User: The target is the ribonuclease P protein component of Neisseria meningitidis serogroup A.

Target sequence: MDYRFGRQYRLLKTDDFSSVFAFRNRRSRDLLQVSRSNGNGLDHPRIGLVVGKKTAKRANERNYMKRVIRDWFRLNKNRLPPQDFVVRVRRKFDRATAKQARAELAQLMFGNPATGCRKQA

Starting nanobody sequence, numbered sequentially like the target: DVQLQESGGGLVQAGGSLRLSCAASGSVSSFNAMGWWRQAPGKEREFVARINKGGNTILADSVKGRFTISIDSAENTLALQMNRLKPEDTAVYYCFASDSRLYWGQGTQVTVSS

A model of the two together, with the target as the first chain:
């Protein structure tokens, strides 16, 4: 699988983010929250990032967290289903806590596949 | 809505072969992608193989040269031919199909004994 991370793997439009949030499939841990679609009409996953100034006021801090998440995605995207993912940082993390952030990414991104439907008889 | 059902799993000795099939209630030609993931006990789910609507295939490095993914349009099934199986291939194998939605099968157990 190609480990490169080009534009085709990124959510770029506001409408793409809104579409993901509309599925209401959201899970959280201490540092991160992940929202995901049920499919995306593609043959590969895409990712969007949300890191607000309230989470980290310095741009270099926000850029660091974005880089950690993007690097994780680049290395793991071939193990993800073709869904759109939005990763929101809930609390600032840095070099000392990046291991926790990567562990949360794995838990939130690799969890049980979304079915899009409830299991009812 | 689309239902996917895997078959062909079972117990096989190392070095052996198995062929998994995935039957779809919708036309297999209508999906943008179909494929296989697997999950061994206590491990994260792992990509195995994917085929897109144009017929291009992608396999995980760990199975290249041993596994082949294909679509049988006449039978309306997705197949995974697994050759030279290793104990490390032991897992539940899940079929998926993707259009605007993502559909998953229930999984079929593959066990490779040494």
């Amino acid at each position: 699988m190609d480990y490169r991370f080009g534009r085709q793997y990124r959510l770029l439009k506001t409408d793409d983010f809104s579409s993901v949030f509309a599925f209401r499939n959201r899970r959280s841990r201490d540092l991160l929250q992940v929202s995901r679609s049920n499919g995306n009409g593609l043959d590969h996953p895409r990712i969007g990032l949300v890191v607000g100034k309230k989470t980290a006021k310095r741009a270099n801090e926000r850029n660091y967290m974005k880089r950690v998440i993007r690097d994780w995605f680049r290395l793991n995207k071939n193990r993800l289903p073709p869904q759109d993912f939005v990763v929101r940082v809930r609390r600032k993390f840095d070099r000392a806590t990046a291991k926790q952030a990567r562990a949360e990414l794995a838990q939130l991104m690799f969890g049980n596949p979304a079915t899009g439907c409830r299991k009812q008889a | 809505d689309v239902q996917l059902q895997e078959s062909g799993g079972g117990l096989v000795q190392a070095g052996g072969s198995l062929r998994l099939s995935c039957a779809a209630s919708g036309s297999v030609s209508s999906f943008n992608a179909m494929g296989w993931w697997r999950q061994a006990p206590g491990k994260e789910r792992e990509f195995v193989a994917r085929i897109n609507k144009g017929g291009n295939t992608i396999l995980a490095d760990s199975v290249k040269g041993r596994f082949t993914i294909s679509i049988d349009s006449a039978e309306n099934t997705l197949a995974l031919q697994m050759n030279r199986l290793k104990p490390e291939d032991t897992a539940v194998y899940y079929c998926f199909a993707s259009d605007s939605r993502l559909y998953w099968g229930q999984g079929t157990q593959v066990t490779v004994s040494s």

Reply: The structures and binding effects, however believable, are all computed rather than measured.

User: Should R to L at position 50, F to W at position 96 and D to Q at position 99 go into the nanobody's affinity maturation?

Reply: No; together they are predicted to undermine binding. In the parent, the best design so far, R50 hydrogen-bonds to the backbone of target D43, F96 rests against target P82, and D99 forms a backbone hydrogen bond with target G41. Leucine's side chain cannot make arginine's bond, but the variant has no reliable pose and no replacement can be singled out.

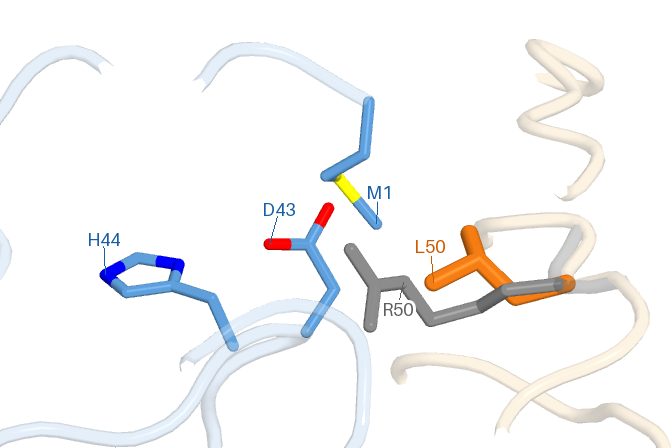
R to L at position 50, overlaid on the parent's pose near target M1, D43 and H44, with the old side chain gray, the new one orange and the target blue. Only one of the repeated predictions is pictured each time, with dashes for its possible hydrogen bonds; some don't hold up in repeat predictions, and the text doesn't count them.

User: Classify the effect on binding of S to K at position 100 with L to K at position 102.

Reply: Decreased, according to the prediction. The parent's S100 only grazes the target loop from N38 to G41, while L102 lies against target P81, P82 and Q83. The variant's placement is uncertain, though two added positive charges may sit poorly against this largely uncharged surface.

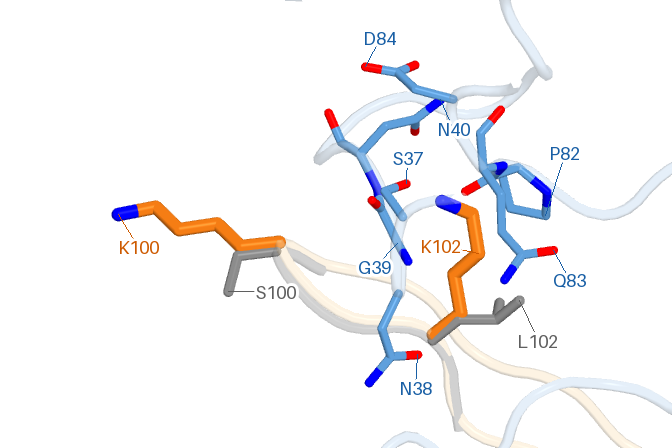
S to K at position 100 and L to K at position 102, overlaid on the parent's pose near target N38, G39 and P82.

User: Would N to T at position 32, N to P at position 52 and S to I at position 100 hurt the binder's grip?

Reply: No, predicted binding holds about steady, and the parent stays. Its N32 hydrogen-bonds to the backbone of target G41, and its N52 to target D43. Proline cannot donate such a bond, so the contacts do not explain the tie. Without a trustworthy pose, this is weak evidence that either bond is dispensable.

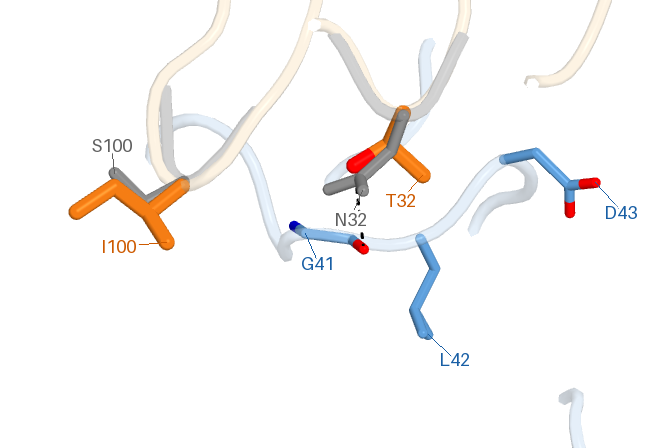
N to T at position 32 and S to I at position 100, with target G41, L42 and D43.

User: What does S to N at position 100 do to binding on its own?

Reply: Nothing notable in the prediction, so it is not kept. Asparagine skims target N38 to G41 just as serine does, which suggests room for another neutral polar side chain. Elsewhere, binder I58 loses its contact with target M1 at no apparent cost.

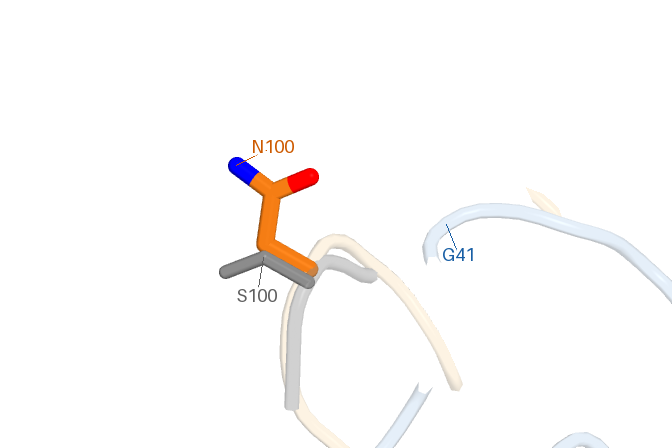
S to N at position 100, with target G41.

User: With only L to K at position 102, does the variant bind more tightly than the parent?

Reply: No, it is predicted to bind less tightly. Leucine covers target P81, P82 and Q83, and the lysine variant cannot be placed with confidence. A charge probably gains little against proline rings while giving up contact with water. This replacement alone is enough to cause a predicted loss.

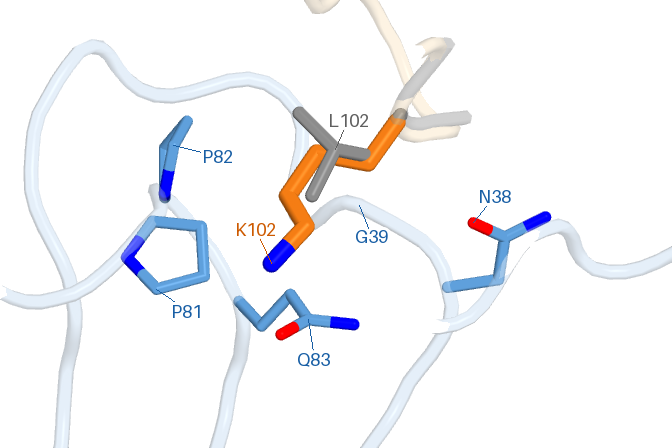
L to K at position 102, overlaid on the parent's pose near target P81, P82 and Q83.

User: Should A to M at position 33, L to A at position 59 and L to Q at position 102 be adopted?

Reply: No; the set is expected to weaken binding. In the parent, A33 touches target D43, L59 brushes target M1, and L102 covers target P81 to Q83. The replacements add bulk at the first site, trim the second and make the third polar. No dependable pose shows which matters.

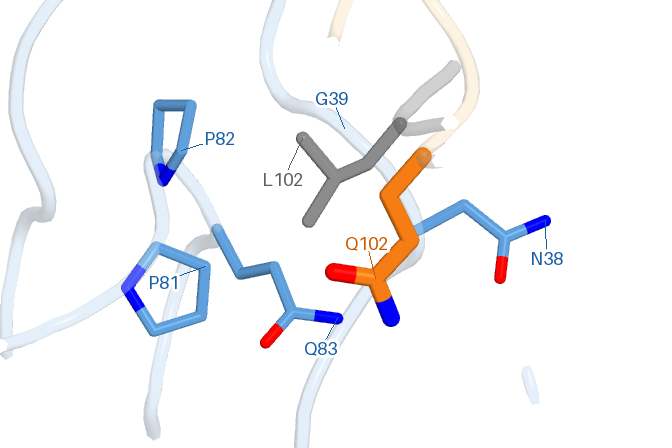
L to Q at position 102, with target N38, G39 and P81 to Q83.

User: How would you classify I to R at position 58, F to T at position 96 and D to G at position 99?

Reply: Predicted binding is decreased. The parent's I58 meets target M1, F96 meets target P82, and D99 bonds through its backbone to target G41. The new pose is unresolved. Threonine lacks the aromatic face that suits a proline ring, and glycine may loosen the CDR3 loop, but either explanation is only an inference.

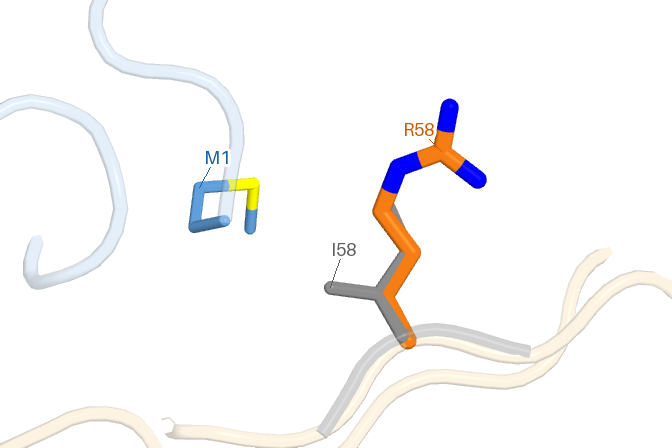
I to R at position 58, overlaid on the parent's pose near target M1.

User: Would S to T at position 98 with R to K at position 101 hurt the grip?

Reply: Yes, the pair is predicted to weaken it. The parent's S98 has only marginal contact with target L42 and P82, as does R101 with target N38 and G39. Both replacements are conservative, the variant's pose is uncertain, and the contacts do not account for the loss.

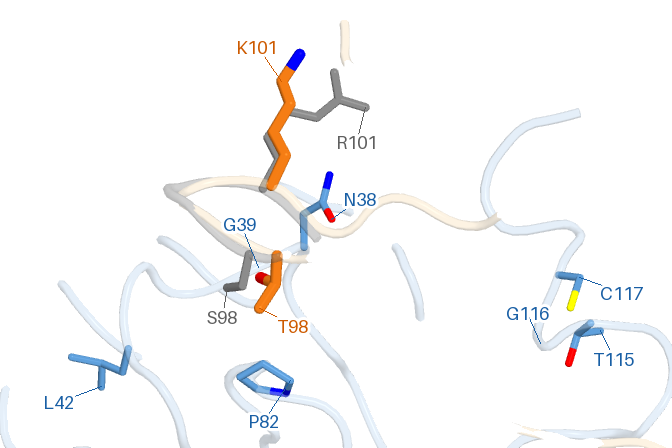
S to T at position 98 and R to K at position 101, with target N38, G39, L42 and P82.

User: What does D to N at position 99 do to binding?

Reply: It strengthens predicted binding, and this variant becomes the parent. The backbone hydrogen bond to target G41 is present before and after, so no new contact explains the gain. Asparagine keeps aspartate's shape without its charge, which may be more comfortable near a loop carrying the target's acidic D43.

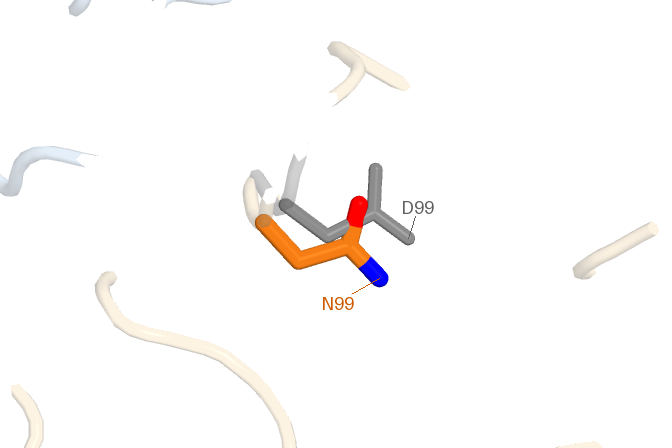
D to N at position 99, with no target residue close enough to be drawn.

User: With N to M at position 32 and S to Q at position 100, does the variant bind more tightly than the parent?

Reply: Yes, more tightly in the model, and both are carried forward. Binder position 32 trades its hydrogen bond to target G41 for packing against target L42 and D43. Q100, like the serine, hardly reaches target N38 to G41. Methionine's flexible, nonpolar chain suits a leucine neighbour and may supply the gain, though it is not tested alone.

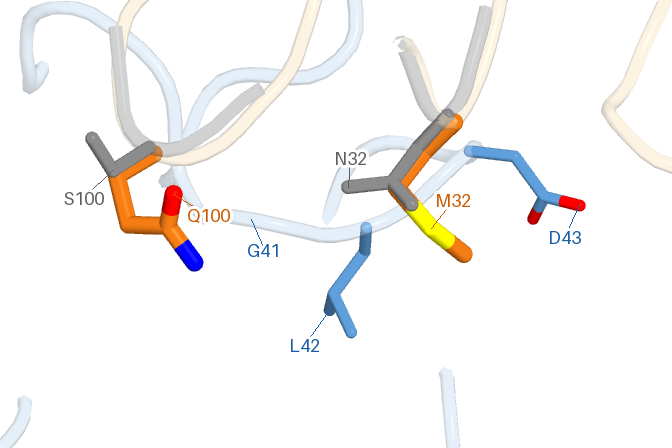
N to M at position 32 and S to Q at position 100, with target G41, L42 and D43.

User: Should I to P at position 58 and F to R at position 96 be taken up?

Reply: No; they are predicted to undermine binding severely. The parent's I58 lies against target M1 and its F96 against target P82, and the variant has no credible pose. Proline could distort the binder's backbone, while arginine brings a charge to a nonpolar contact. Either or both may be responsible.

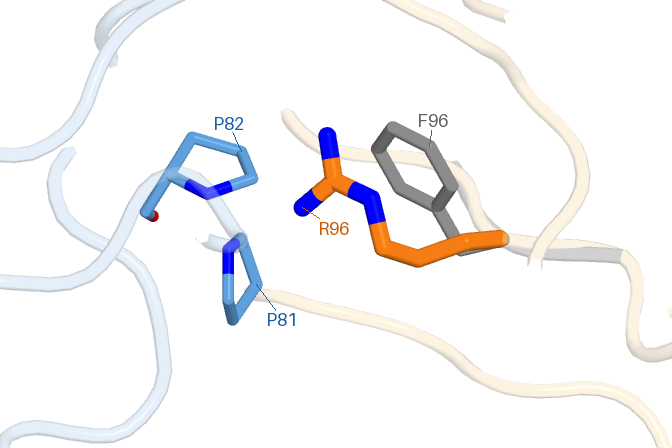
F to R at position 96, overlaid on the parent's pose near target P81 and P82.

User: Classify R to L at position 50, F to S at position 96 and Q to R at position 100.

Reply: Sharply decreased, as computed. In the current parent, R50 only grazes target D43, N78 and L80, and Q100 is similarly peripheral. F96 still rests on target P82, a contact serine is probably too small to maintain. With three replacements and an unsettled pose, the cause stays open.

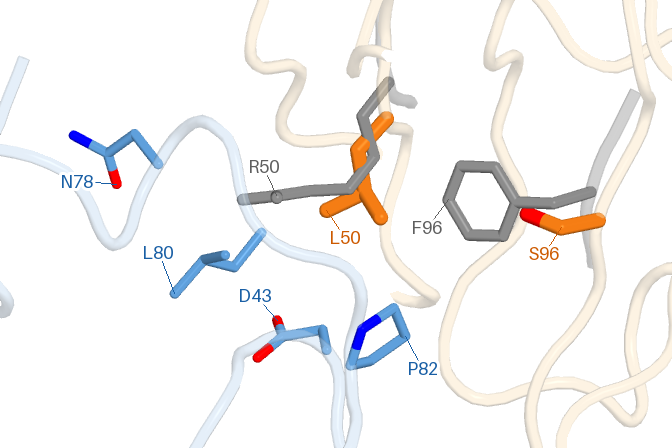
R to L at position 50 and F to S at position 96, with target D43, N78, L80 and P82.

User: Would L to E at position 102 hurt the grip?

Reply: Yes, it is predicted to weaken it greatly. Glutamate replaces the leucine lying on target P81, P82 and Q83, and no firm pose emerges. Since lysine also loses here on its own, the likely lesson is that this site tolerates neither sign of charge.

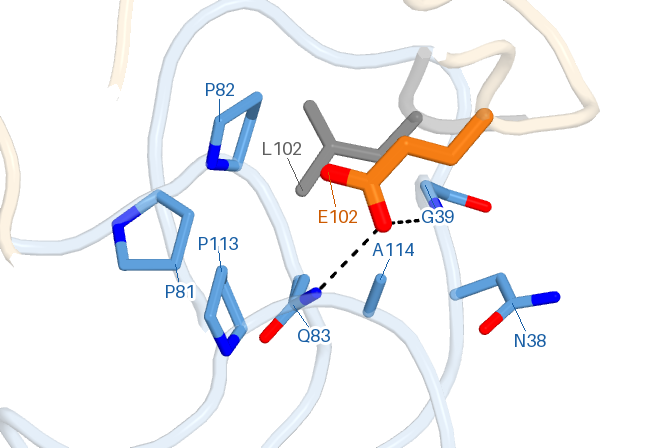
L to E at position 102, with target N38, G39 and P81 to Q83.

User: What do A to L at position 33, R to K at position 50 and L to N at position 102 do to binding?

Reply: They strengthen predicted binding greatly, and all three enter the parent. L33 keeps alanine's contact with target D43 and also reaches target P82. K50 packs against target N78 and hydrogen-bonds to its backbone, where arginine had only glancing contact. N102 gives up leucine's packing on target P81 to Q83, but touches G39, bonds through its own backbone to N38, and bonds to the backbone of P82.

Binder F96 also gains target P81, while binder W37 loses target L80. A short, neutral amide seems well suited to bridging the two target loops, but the credit belongs to the set.

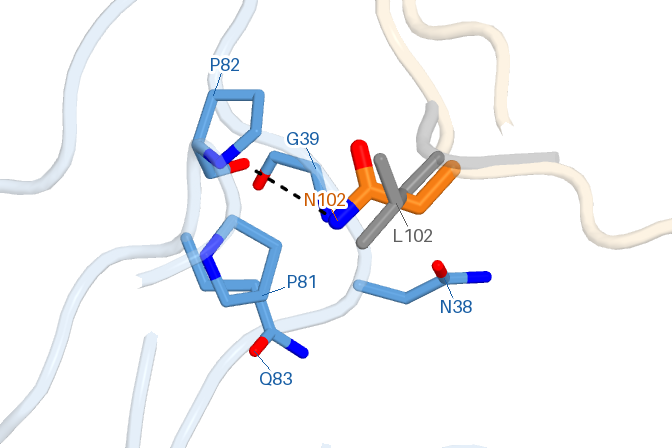
L to N at position 102, with target N38, G39 and P81 to Q83.

User: With L to D at position 33, I to L at position 58 and R to E at position 101, does the variant bind more tightly than the parent?

Reply: No, far less tightly by prediction. The parent's L33 sits against target D43 and P82, I58 now meets target N78, and R101 skims target N38 and G39. Aspartate at position 33 would swap nonpolar packing for a negative charge beside target D43. Repulsion is plausible, but the pose is unreliable and the other replacements may contribute.

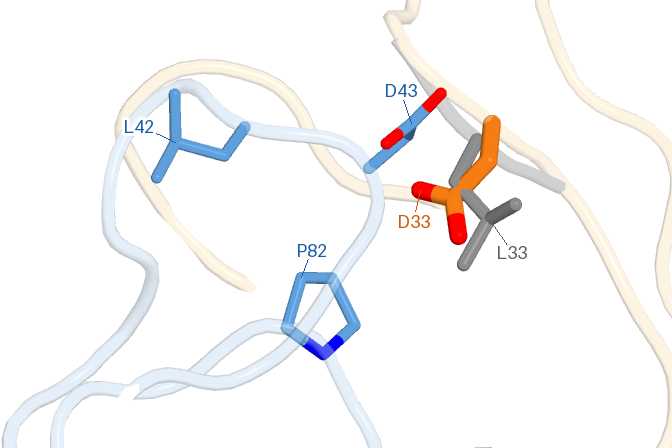
L to D at position 33, overlaid on the parent's pose near target L42, D43 and P82.

User: Should N to D at position 52 go into affinity maturation?

Reply: No; it is predicted to undermine binding badly. The parent's N52 packs against target D43 and hydrogen-bonds to it. Aspartate has nearly the same shape, but loses the amide donor and sets one negative charge close to another, which probably explains the drop.

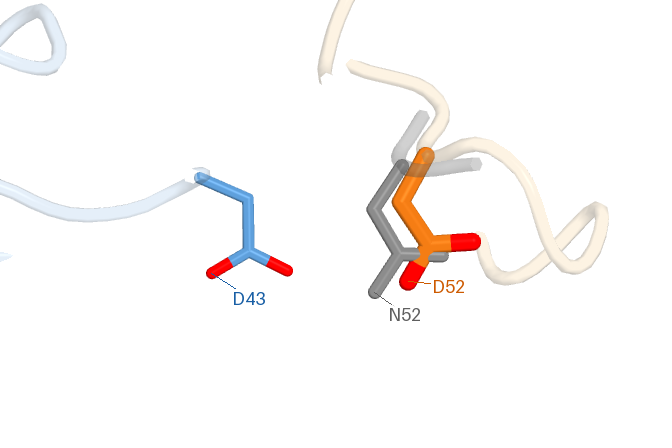
N to D at position 52, with target D43.

User: Which design is best overall, and what does this target want from a binder?

Reply: The best is the round 14 design, carrying M32, L33, K50, N99, Q100 and N102. It is predicted to bind far better than the start, with a confidently modelled interface.

Final sequence: DVQLQESGGGLVQAGGSLRLSCAASGSVSSFMLMGWWRQAPGKEREFVAKINKGGNTILADSVKGRFTISIDSAENTLALQMNRLKPEDTAVYYCFASNQRNYWGQGTQVTVSS

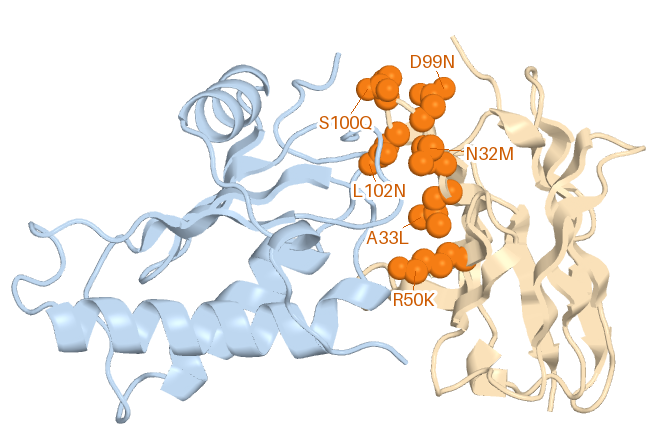
The whole final complex, with the target pale blue, the binder pale orange and the side chains that differ from the start as orange spheres.

The predictions favor a binder that grips two target stretches, N38 to D43 and N78 to P82. Nonpolar side chains supply the packing: binder M32 on target L42, L33 on D43 and P82, W37 and F96 on the P81 and P82 prolines, F47 on R79, and I58 on N78.

For hydrogen bonds, they favor a neutral donor at binder position 52 facing target D43, lysine at 50 reaching the backbone of target N78, and asparagines at 99 and 102 engaging target G41, N38 and P82, largely through backbone atoms.

They argue most clearly against an acid at binder position 52 and either charge at 102. An acid at 33 and the loss of F96 also look unfavorable, though that evidence comes only from combined replacements.